Substitutions in a minibinder against a bacterial four helix bundle protein

The target, a bacterial four helix bundle protein: MFKFENLKVWQKSLDFIDLIYSLTKNFPKEETFGLTSQTRRASVSVALNIAEGSGKTTNKEFRKFLHDSLGSLRESVTLLIICKRQILISNEQFLKAYAMAEEISKMIYKLGLKIID

The starting minibinder: RAEEILSKLSDEQIKKFLEHSRDMGGISISELAELIFELAVGGDEEGGELSEEEKEELEEFQKLFEEAVKKIQ

Predicted structure:
């Protein structure tokens, strides 16, 4: 078992990915290589950056990847807003995903603070 | 409890936290104070919510932290 598998923020980011895949599952075929693909890719990048950063030898490098993960999270939120405006997801679905993104953002920030010393 | 937590933070530690906040895309001083408070009372794990007593202590800590930030800026 890799050490990053024990990180709560990484585990929560997988829950976020699961939600994104569920929300995008029935998007119109026209979006297969558009919003479906882009939203899923951005959400996956959140977890990938956390995992890669956790393997770095310095906390400075780890924080750099946490910053990149926040970037992917913000991209995911922007894509969710677009999906909401295109009426591809309901307001209730949007609010649920948005709340989860806010929680993850807070967790990433806290992890970054913890490793500053 | 708020004063106790703040007393453990040197001006240099506060400056490092501020730099981190700016590097990560910036959050309000109040939000940064909340994160610092949560680490001090709850450790490193995201978990349950603050108790009603902790929420009152957080408000006091946010005020004190904002004052400390003003003194170093």
């Amino acid at each position: 078992m890799f050490k990053f598998e024990n990180l709560k923020v990484w585990q929560k980011s997988l829950d976020f990915i699961d939600l994104i895949y569920s929300l995008t599952k029935n998007f119109p075929k026209e979006e297969t290589f558009g919003l479906t693909s882009q939203t899923r890719r951005a959400s996956v990048s959140v977890a990938l950056n956390i995992a890669e950063g956790s393997g770095k030898t310095t906390n400075k490098e780890f924080r750099k990847f946490l910053h990149d993960s926040l970037g992917s999270l913000r991209e995911s939120v922007t894509l969710l807003i677009i999906c909401k405006r295109q009426i591809l997801i309901s307001n209730e679905q949007f609010l649920k995903a948005y709340a989860m993104a806010e929680e993850i953002s807070k967790m990433i920030y806290k992890l970054g603070l913890k490793i500053i010393d | 409890r708020a004063e106790e937590i703040l007393s453990k933070l040197s001006d240099e530690q506060i400056k490092k936290f501020l730099e981190h906040s700016r590097d990560m895309g910036g959050i309000s001083i109040s939000e940064l104070a909340e994160l610092i408070f949560e680490l001090a009372v709850g450790g490193d794990e995201e978990g349950g919510e603050l108790s009603e007593e902790e929420k009152e202590e957080l408000e006091e800590f946010q005020k004190l932290f904002e004052e400390a930030v003003k003194k170093i800026q």

All structures and outcomes here came from computer prediction, not from experiments.

The first mutant was His20Gln + Met24Phe, in the binder's second helix. His20 touched the target's Gly112, Leu113 and Ile116, while Met24 lay against its Leu66, His67, Leu70 and Tyr109. The mutant underperformed the starting design in silico. Gln20 lost Gly112. Phe24 reached that glycine but gave up His67 and a backbone hydrogen bond to the target's Arg74. A rigid ring may fit less well here than flexible methionine, though either substitution could have been responsible.

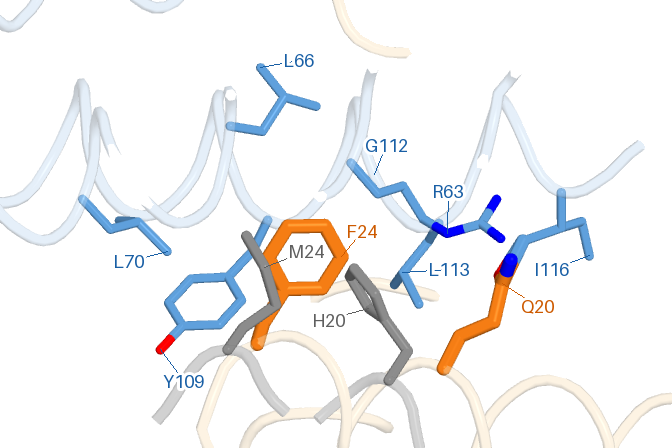
Met24Phe and His20Gln near the target's Leu66, Tyr109 and Leu113, with old side chains gray, new ones orange and target residues blue. The close-ups each come from a single predicted structure, whose polar contacts are dashed; the text goes by what most predictions agree on, which may be fewer bonds.

Phe17Trp + Met24Ser changed that methionine again, along with a phenylalanine in the same helix that rested on the target's Leu113 and Ile116. This pair came out behind in the prediction. It could not be placed reliably on the target, so no contacts explain the result, but serine is probably too small to cover methionine's hydrophobic site.

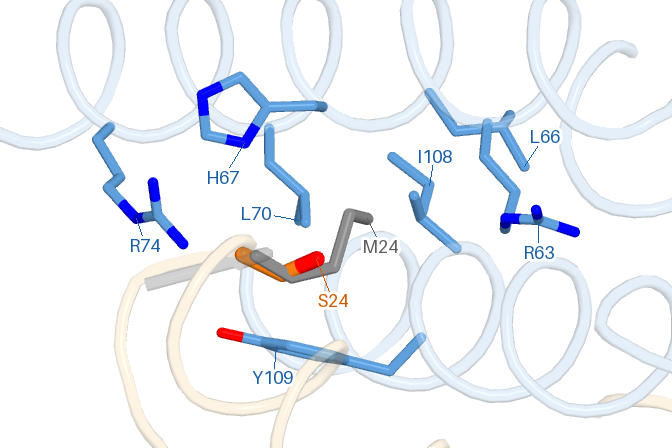
Met24Ser with the target's Leu66, His67, Leu70 and Tyr109.

His20Phe + Ile27Val altered the histidine over the target's Gly112 and a loop residue touching its Tyr109. In silico, the mutant outperformed the start and became the best design so far. Phe20 kept histidine's partners and added Arg63 and Tyr109, Val27 stayed on Tyr109, and the binder's Lys16 gained a hydrogen bond to the backbone of the target's Asp117. Glycine leaves a flat patch on a helix, which plausibly suited a nonpolar ring, although Phe20 was not tested alone.

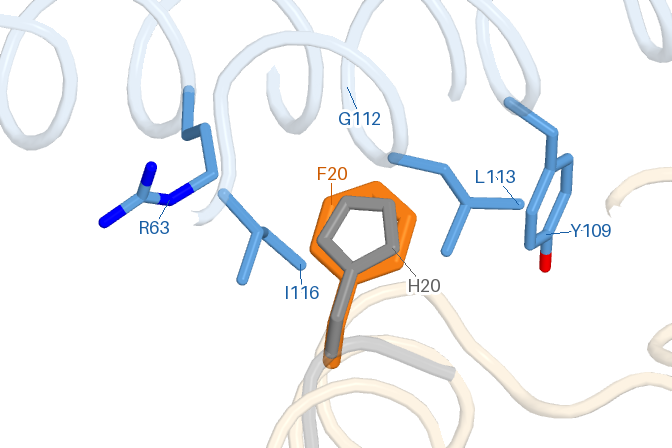
His20Phe with the target's Arg63, Tyr109, Gly112, Leu113 and Ile116.

Next came Leu35Val + Glu45Tyr. Leu35, in the binder's third helix, touched the target's Lys106, Tyr109, Lys110 and Leu113, while Glu45, in the following loop, had no lasting partner. The prediction put this mutant far behind the best design so far. Tyr45 reached Lys110, Leu111 and Lys114, but Val35 lost Lys106. Valine's shorter reach and poorer fit in helices may have outweighed the added contacts.

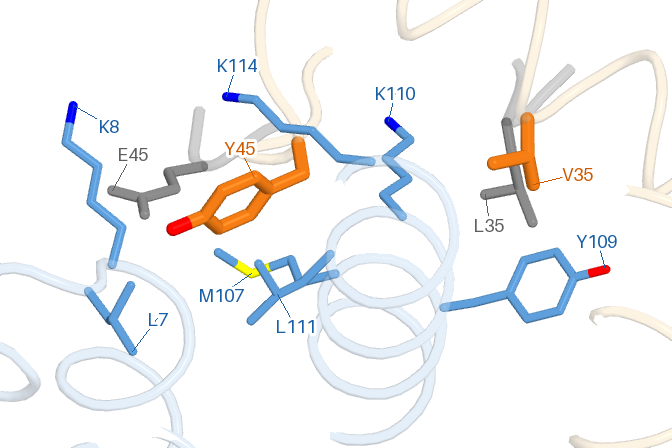
Leu35Val and Glu45Tyr with the target's Tyr109, Lys110, Leu111 and Lys114.

Met24Gln + Gly43Asp replaced the methionine beside the target's Leu66 and Leu70 and a loop glycine that grazed its Lys110. The mutant underperformed in silico. Gln24 hydrogen-bonded to His67 but lost Leu66, and Asp43 found no partner. A polar bond was perhaps a poor trade for covering a leucine.

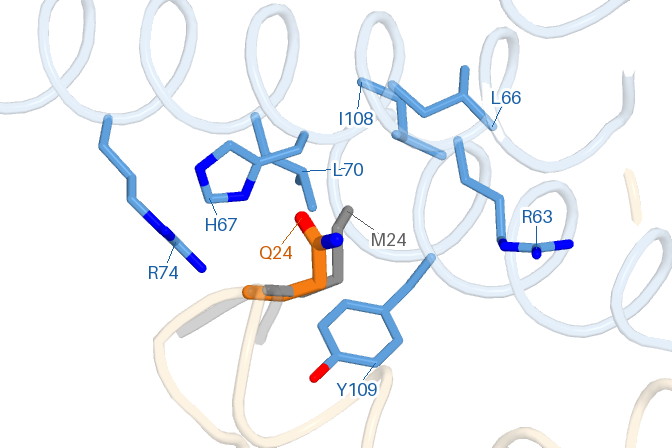
Met24Gln with the target's Leu66, His67, Leu70 and Arg74.

In Lys16Leu + Leu35Ile, the old lysine touched the target's Ile116 and bonded to its Asp117 backbone, and the old leucine spanned its Lys106 to Leu113. This mutant came out far behind in the prediction. Leu16 kept Ile116 but could not make the hydrogen bond. Ile35, like valine, lost Lys106, suggesting that branching next to the backbone was the wrong shape here.

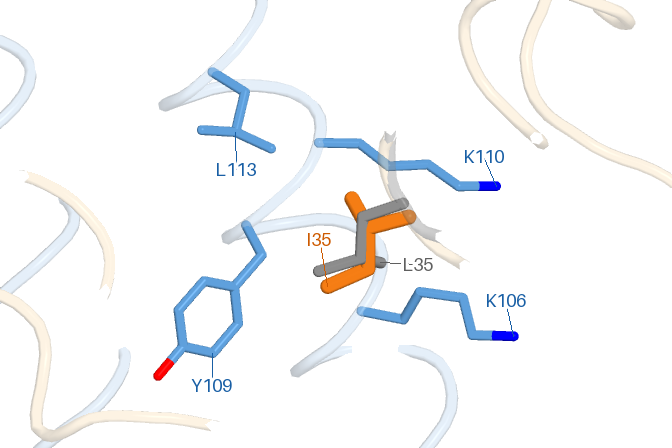
Leu35Ile with the target's Lys106, Tyr109, Lys110 and Leu113.

Ser21Gly + Glu46Arg changed a second-helix serine that brushed the target's Tyr109 and a loop glutamate with no persistent contact. The prediction left it about level, and it was not kept. Arg46 made a backbone hydrogen bond to the target's Lys110, and the binder's Gly25 gained two more, while its Leu35 lost contacts and its Lys16 lost the Asp117 bond. Gains and losses may have cancelled.

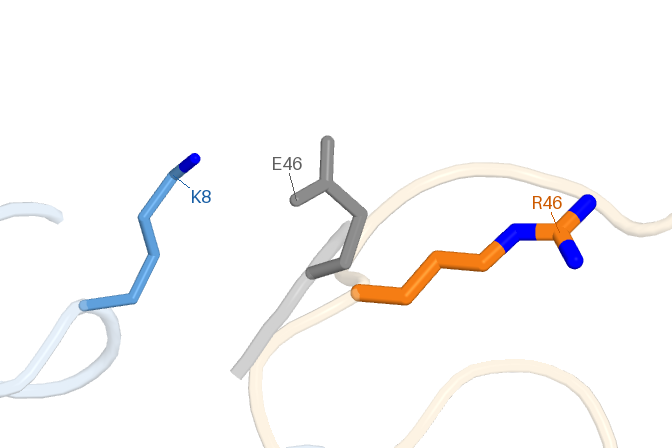
Glu46Arg with the target's Lys8.

Leu32Ser + Glu45Gln exchanged a third-helix leucine lying on the target's Leu113 and the unengaged loop glutamate. In silico, the pair underperformed by a wide margin. Ser32 hydrogen-bonded to Tyr109 in place of the leucine contact, and Gln45 only skimmed the target's Lys8. Uncovering part of Leu113 was a likely cost, though the lost negative charge may also have mattered.

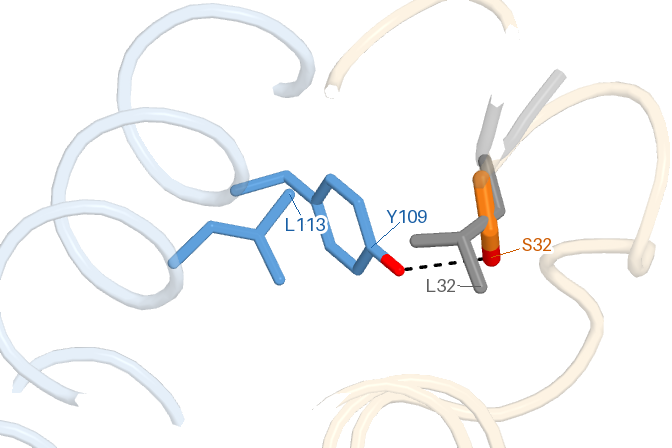
Leu32Ser with the target's Tyr109 and Leu113.

Glu38Trp + Asp44Pro replaced two acids: Glu38, in the third helix, formed salt bridges with the target's Lys106 and Lys110, and Asp44, in the loop, formed one with its Lys114. The mutant fell far behind in the prediction, and its position on the target was uncertain. Neither new residue could pair with a lysine's charge, a plausible handicap on so basic a surface.

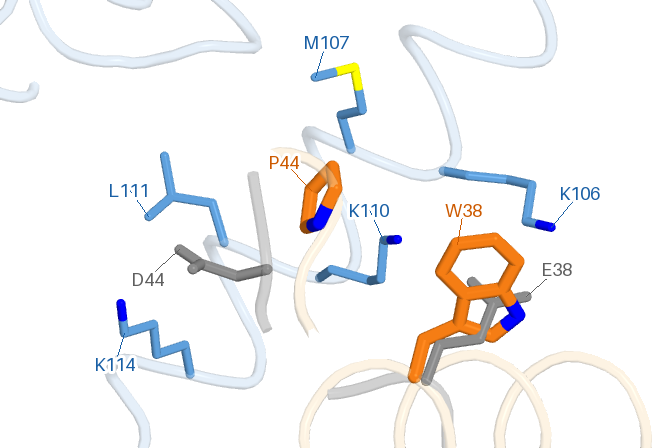
Asp44Pro and Glu38Trp, laid onto the earlier design's pose, with the target's Lys106, Lys110 and Lys114.

Both substitutions in Glu34Val + Leu39Tyr lay in the third helix, where Glu34 paired with the target's Lys106 and Leu39 touched its Lys110 and Leu113. The mutant heavily underperformed in silico. Val34 had no partner, Tyr39 kept only Leu113, and three hydrogen bonds between the binder's second helix and the target disappeared. The bulky ring may have shifted the binder, compounding the lost salt bridge.

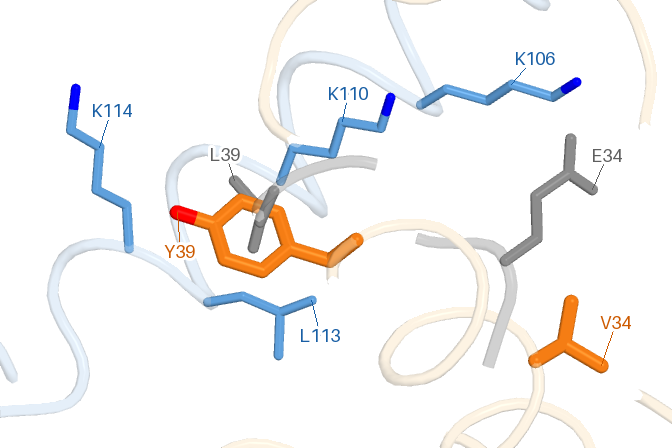
Leu39Tyr and Glu34Val with the target's Lys106, Lys110 and Leu113.

Phe17Leu + Glu45Asp shrank the side chain resting on the target's Leu113 and Ile116 and shortened the free loop glutamate. It came out behind in the prediction. Asp45 touched the target's Lys8, while Leu17 only grazed the two hydrophobic residues, probably lacking the reach of a ring.

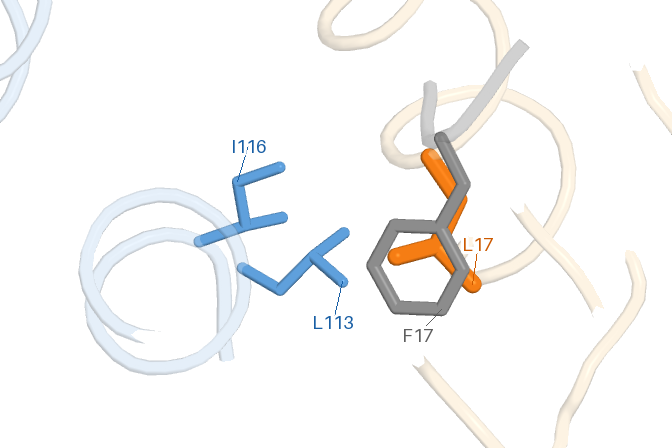
Phe17Leu with the target's Leu113 and Ile116.

Leu35Met + Leu39Phe replaced two binder leucines that both touched the target's Lys110 and Leu113. The prediction placed it far behind, without settling on a trustworthy complex. Both replacements were hydrophobic, so shape may have mattered more than greasiness, but there were no contacts to confirm this.

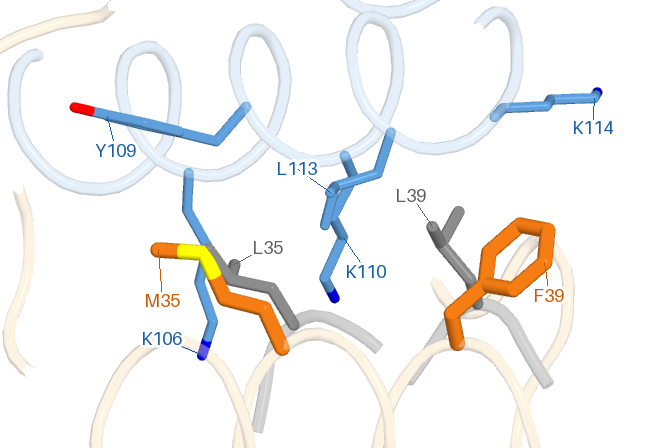
Leu35Met and Leu39Phe with the target's Tyr109, Lys110 and Leu113.

Glu19Arg + Gly47Ala changed a second-helix residue with no regular target contact and a loop glycine that brushed the target's Glu103. The mutant outperformed the best design so far in silico and took its place. Ala47 settled against the target's Glu103 and Met107, and the binder's Glu45 now touched Lys110 and Leu111 and formed a salt bridge with Lys114. Alanine may have steadied the loop while adding a small nonpolar contact. Arg19 still had no partner, though an indirect contribution could not be excluded.

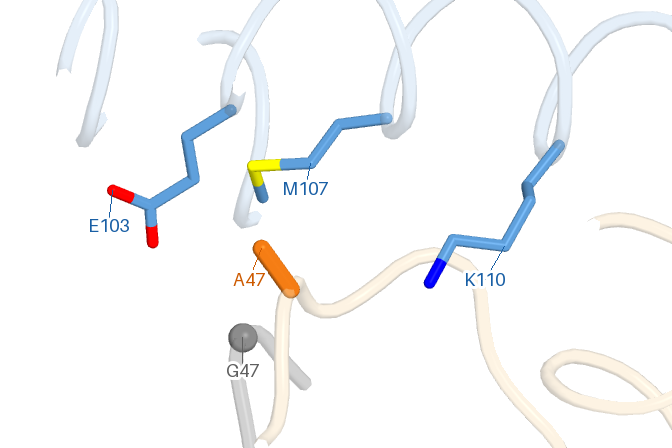
Gly47Ala with the target's Glu103, Met107 and Lys110.

Asp44Lys + Glu45Arg reversed two charges in that loop. Asp44 by now only skimmed the target's Lys110 and Lys114, while Glu45 held the salt bridge to Lys114. This mutant underperformed in silico. Neither new residue engaged the target, and the neighboring Glu46 lost its bonds to the target's Lys8 and Lys110. The lysines probably repelled the more positive loop.

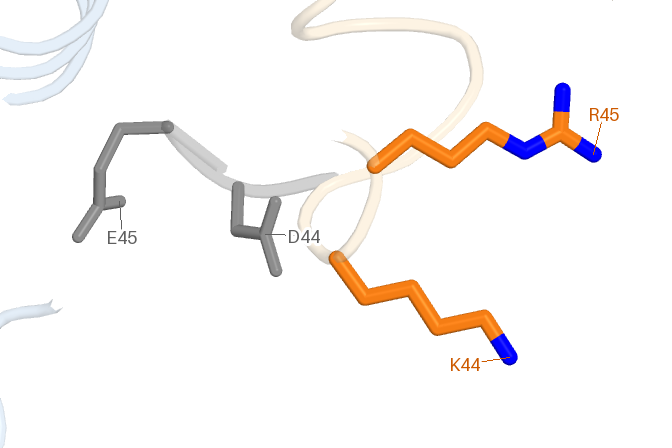
Glu45Arg and Asp44Lys, with the old binder laid onto the new pose and no target residue close enough to draw.

Phe17Leu + Glu45Asp was then tried on the current design, where Phe17 still covered the target's Leu113 and Ile116 and Glu45 now paired with its Lys114. The pair came out behind in the prediction again. Leu17 made only glancing contact, Asp45 paired with Lys8 instead, and the binder's Ala47 lost the target's Met107. Keeping the charge may not have made up for shorter side chains.

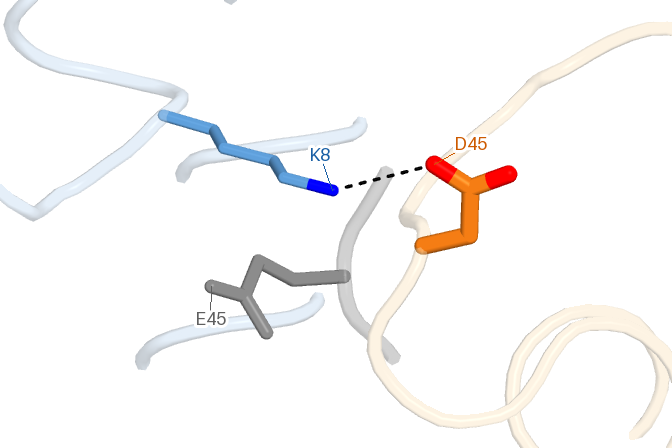
Glu45Asp with the target's Lys8, the old binder laid onto the new pose.

Phe20Tyr + Glu38Leu added a hydroxyl to the ring over the target's Gly112 and replaced the acid bridging its Lys106 and Lys110. In silico, the mutant underperformed badly. Tyr20 kept every contact and added a hydrogen bond to the target's Tyr109 backbone, but Leu38 only grazed Lys110, and the binder's Glu45 lost its hold. The missing salt bridges seemed the likelier cause, consistent with the earlier Glu38Trp mutant.

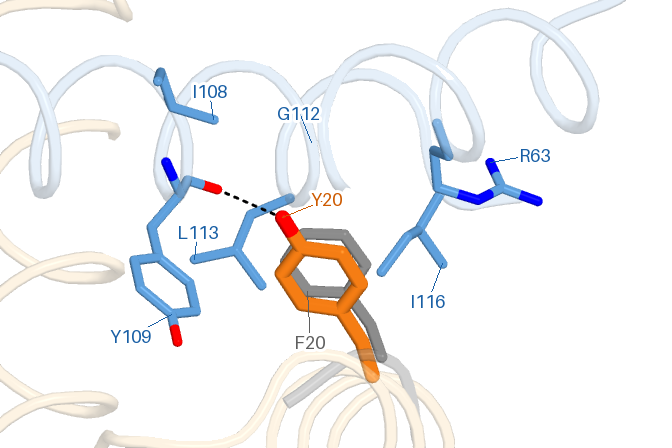
Phe20Tyr with the target's Arg63, Tyr109, Gly112 and Leu113.

Gln13Arg + Asp23Tyr lay in the second helix, where Gln13 had no stable partner and Asp23 made a backbone hydrogen bond to the target's His67. The mutant came out ahead in the prediction and became the best design so far. Arg13 hydrogen-bonded to the backbone of the target's Ile116, and Tyr23 lay against its Lys64 and His67. Arginine's reach and tyrosine's broad face could each have helped by extending the interface.

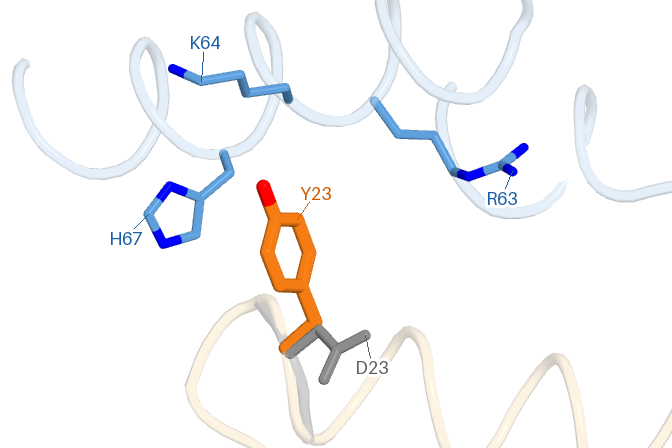
Asp23Tyr with the target's Arg63, Lys64 and His67.

Phe20Trp + Gly26Ala enlarged the ring over the target's Gly112 and replaced a loop glycine whose backbone bonded to its Tyr109. The prediction put the mutant far behind. Trp20 added the target's Leu66 and a hydrogen bond to the Tyr109 backbone, while Ala26 lost the glycine's bond. The turn may have needed glycine's flexibility, or the larger ring may have crowded its site.

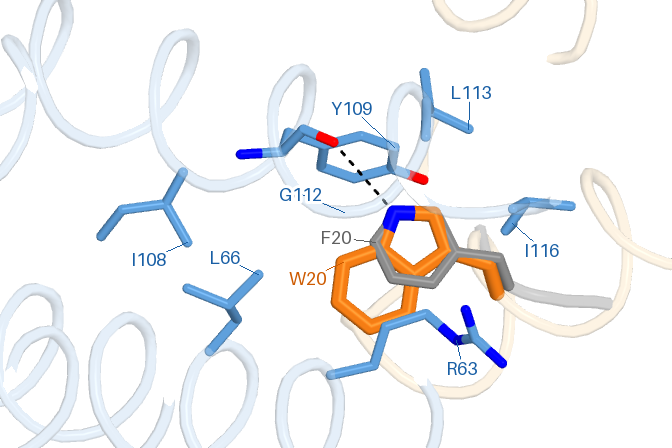
Phe20Trp with the target's Arg63, Leu66, Tyr109 and Gly112.

Phe20Arg + Tyr23Arg replaced two rings, the first touching the target's Arg63 and the patch around Gly112, the second its Lys64 and His67. This mutant underperformed by a large margin in silico and gave no dependable binding arrangement. Placing positive charges near Arg63 and Lys64 while removing aromatic cover was a plausible cause.

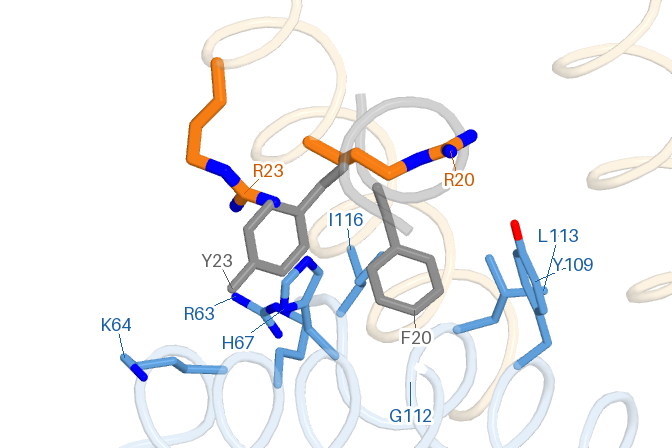
Phe20Arg and Tyr23Arg, laid onto the earlier design's pose, with the target's Arg63, Lys64, His67 and Tyr109.

The best design overall carried His20Phe + Ile27Val, Glu19Arg + Gly47Ala and Gln13Arg + Asp23Tyr. It far outperformed the start in silico, with a confidently predicted interface.

Its sequence: RAEEILSKLSDERIKKFLRFSRYMGGVSISELAELIFELAVGGDEEAGELSEEEKEELEEFQKLFEEAVKKIQ

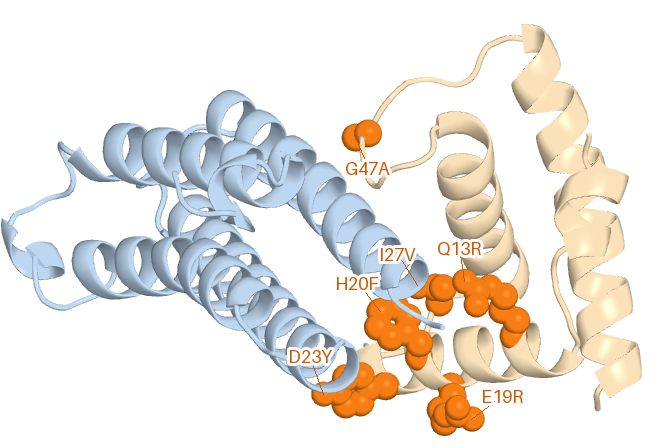
The whole final complex, with the target pale blue, the binder pale orange and side chains that differ from the start as orange spheres.

Because substitutions came in pairs, the preference at any one position remained an inference. The predictions favored closely fitted hydrophobic cover of the target's Tyr109, Gly112, Leu113 and Ile116, supplied by the binder's Phe17, Phe20, Leu32, Leu35 and Leu39, with flexible Met24 reaching the target's Leu66 and Leu70. Around this core they favored acids facing the target's lysines: Glu38 for Lys106 and Lys110, Glu45 for Lys114 and Glu46 for Lys8. At the edges, they favored a binder with long Arg13 reaching the target's Ile116 backbone, aromatic Tyr23 on its Lys64 and His67, small Ala47 on its Met107, and Gly26 retained in the turn.

The predictions disfavored mutants that shrank the hydrophobic side chains at binder positions 17 or 32, replaced Met24, reshaped Leu35 or Leu39, removed the charge at 38, or put positive charges at 20 and 23 or at 44 and 45. Extra contacts or hydrogen bonds were seldom favored when core coverage or salt bridges were lost alongside them.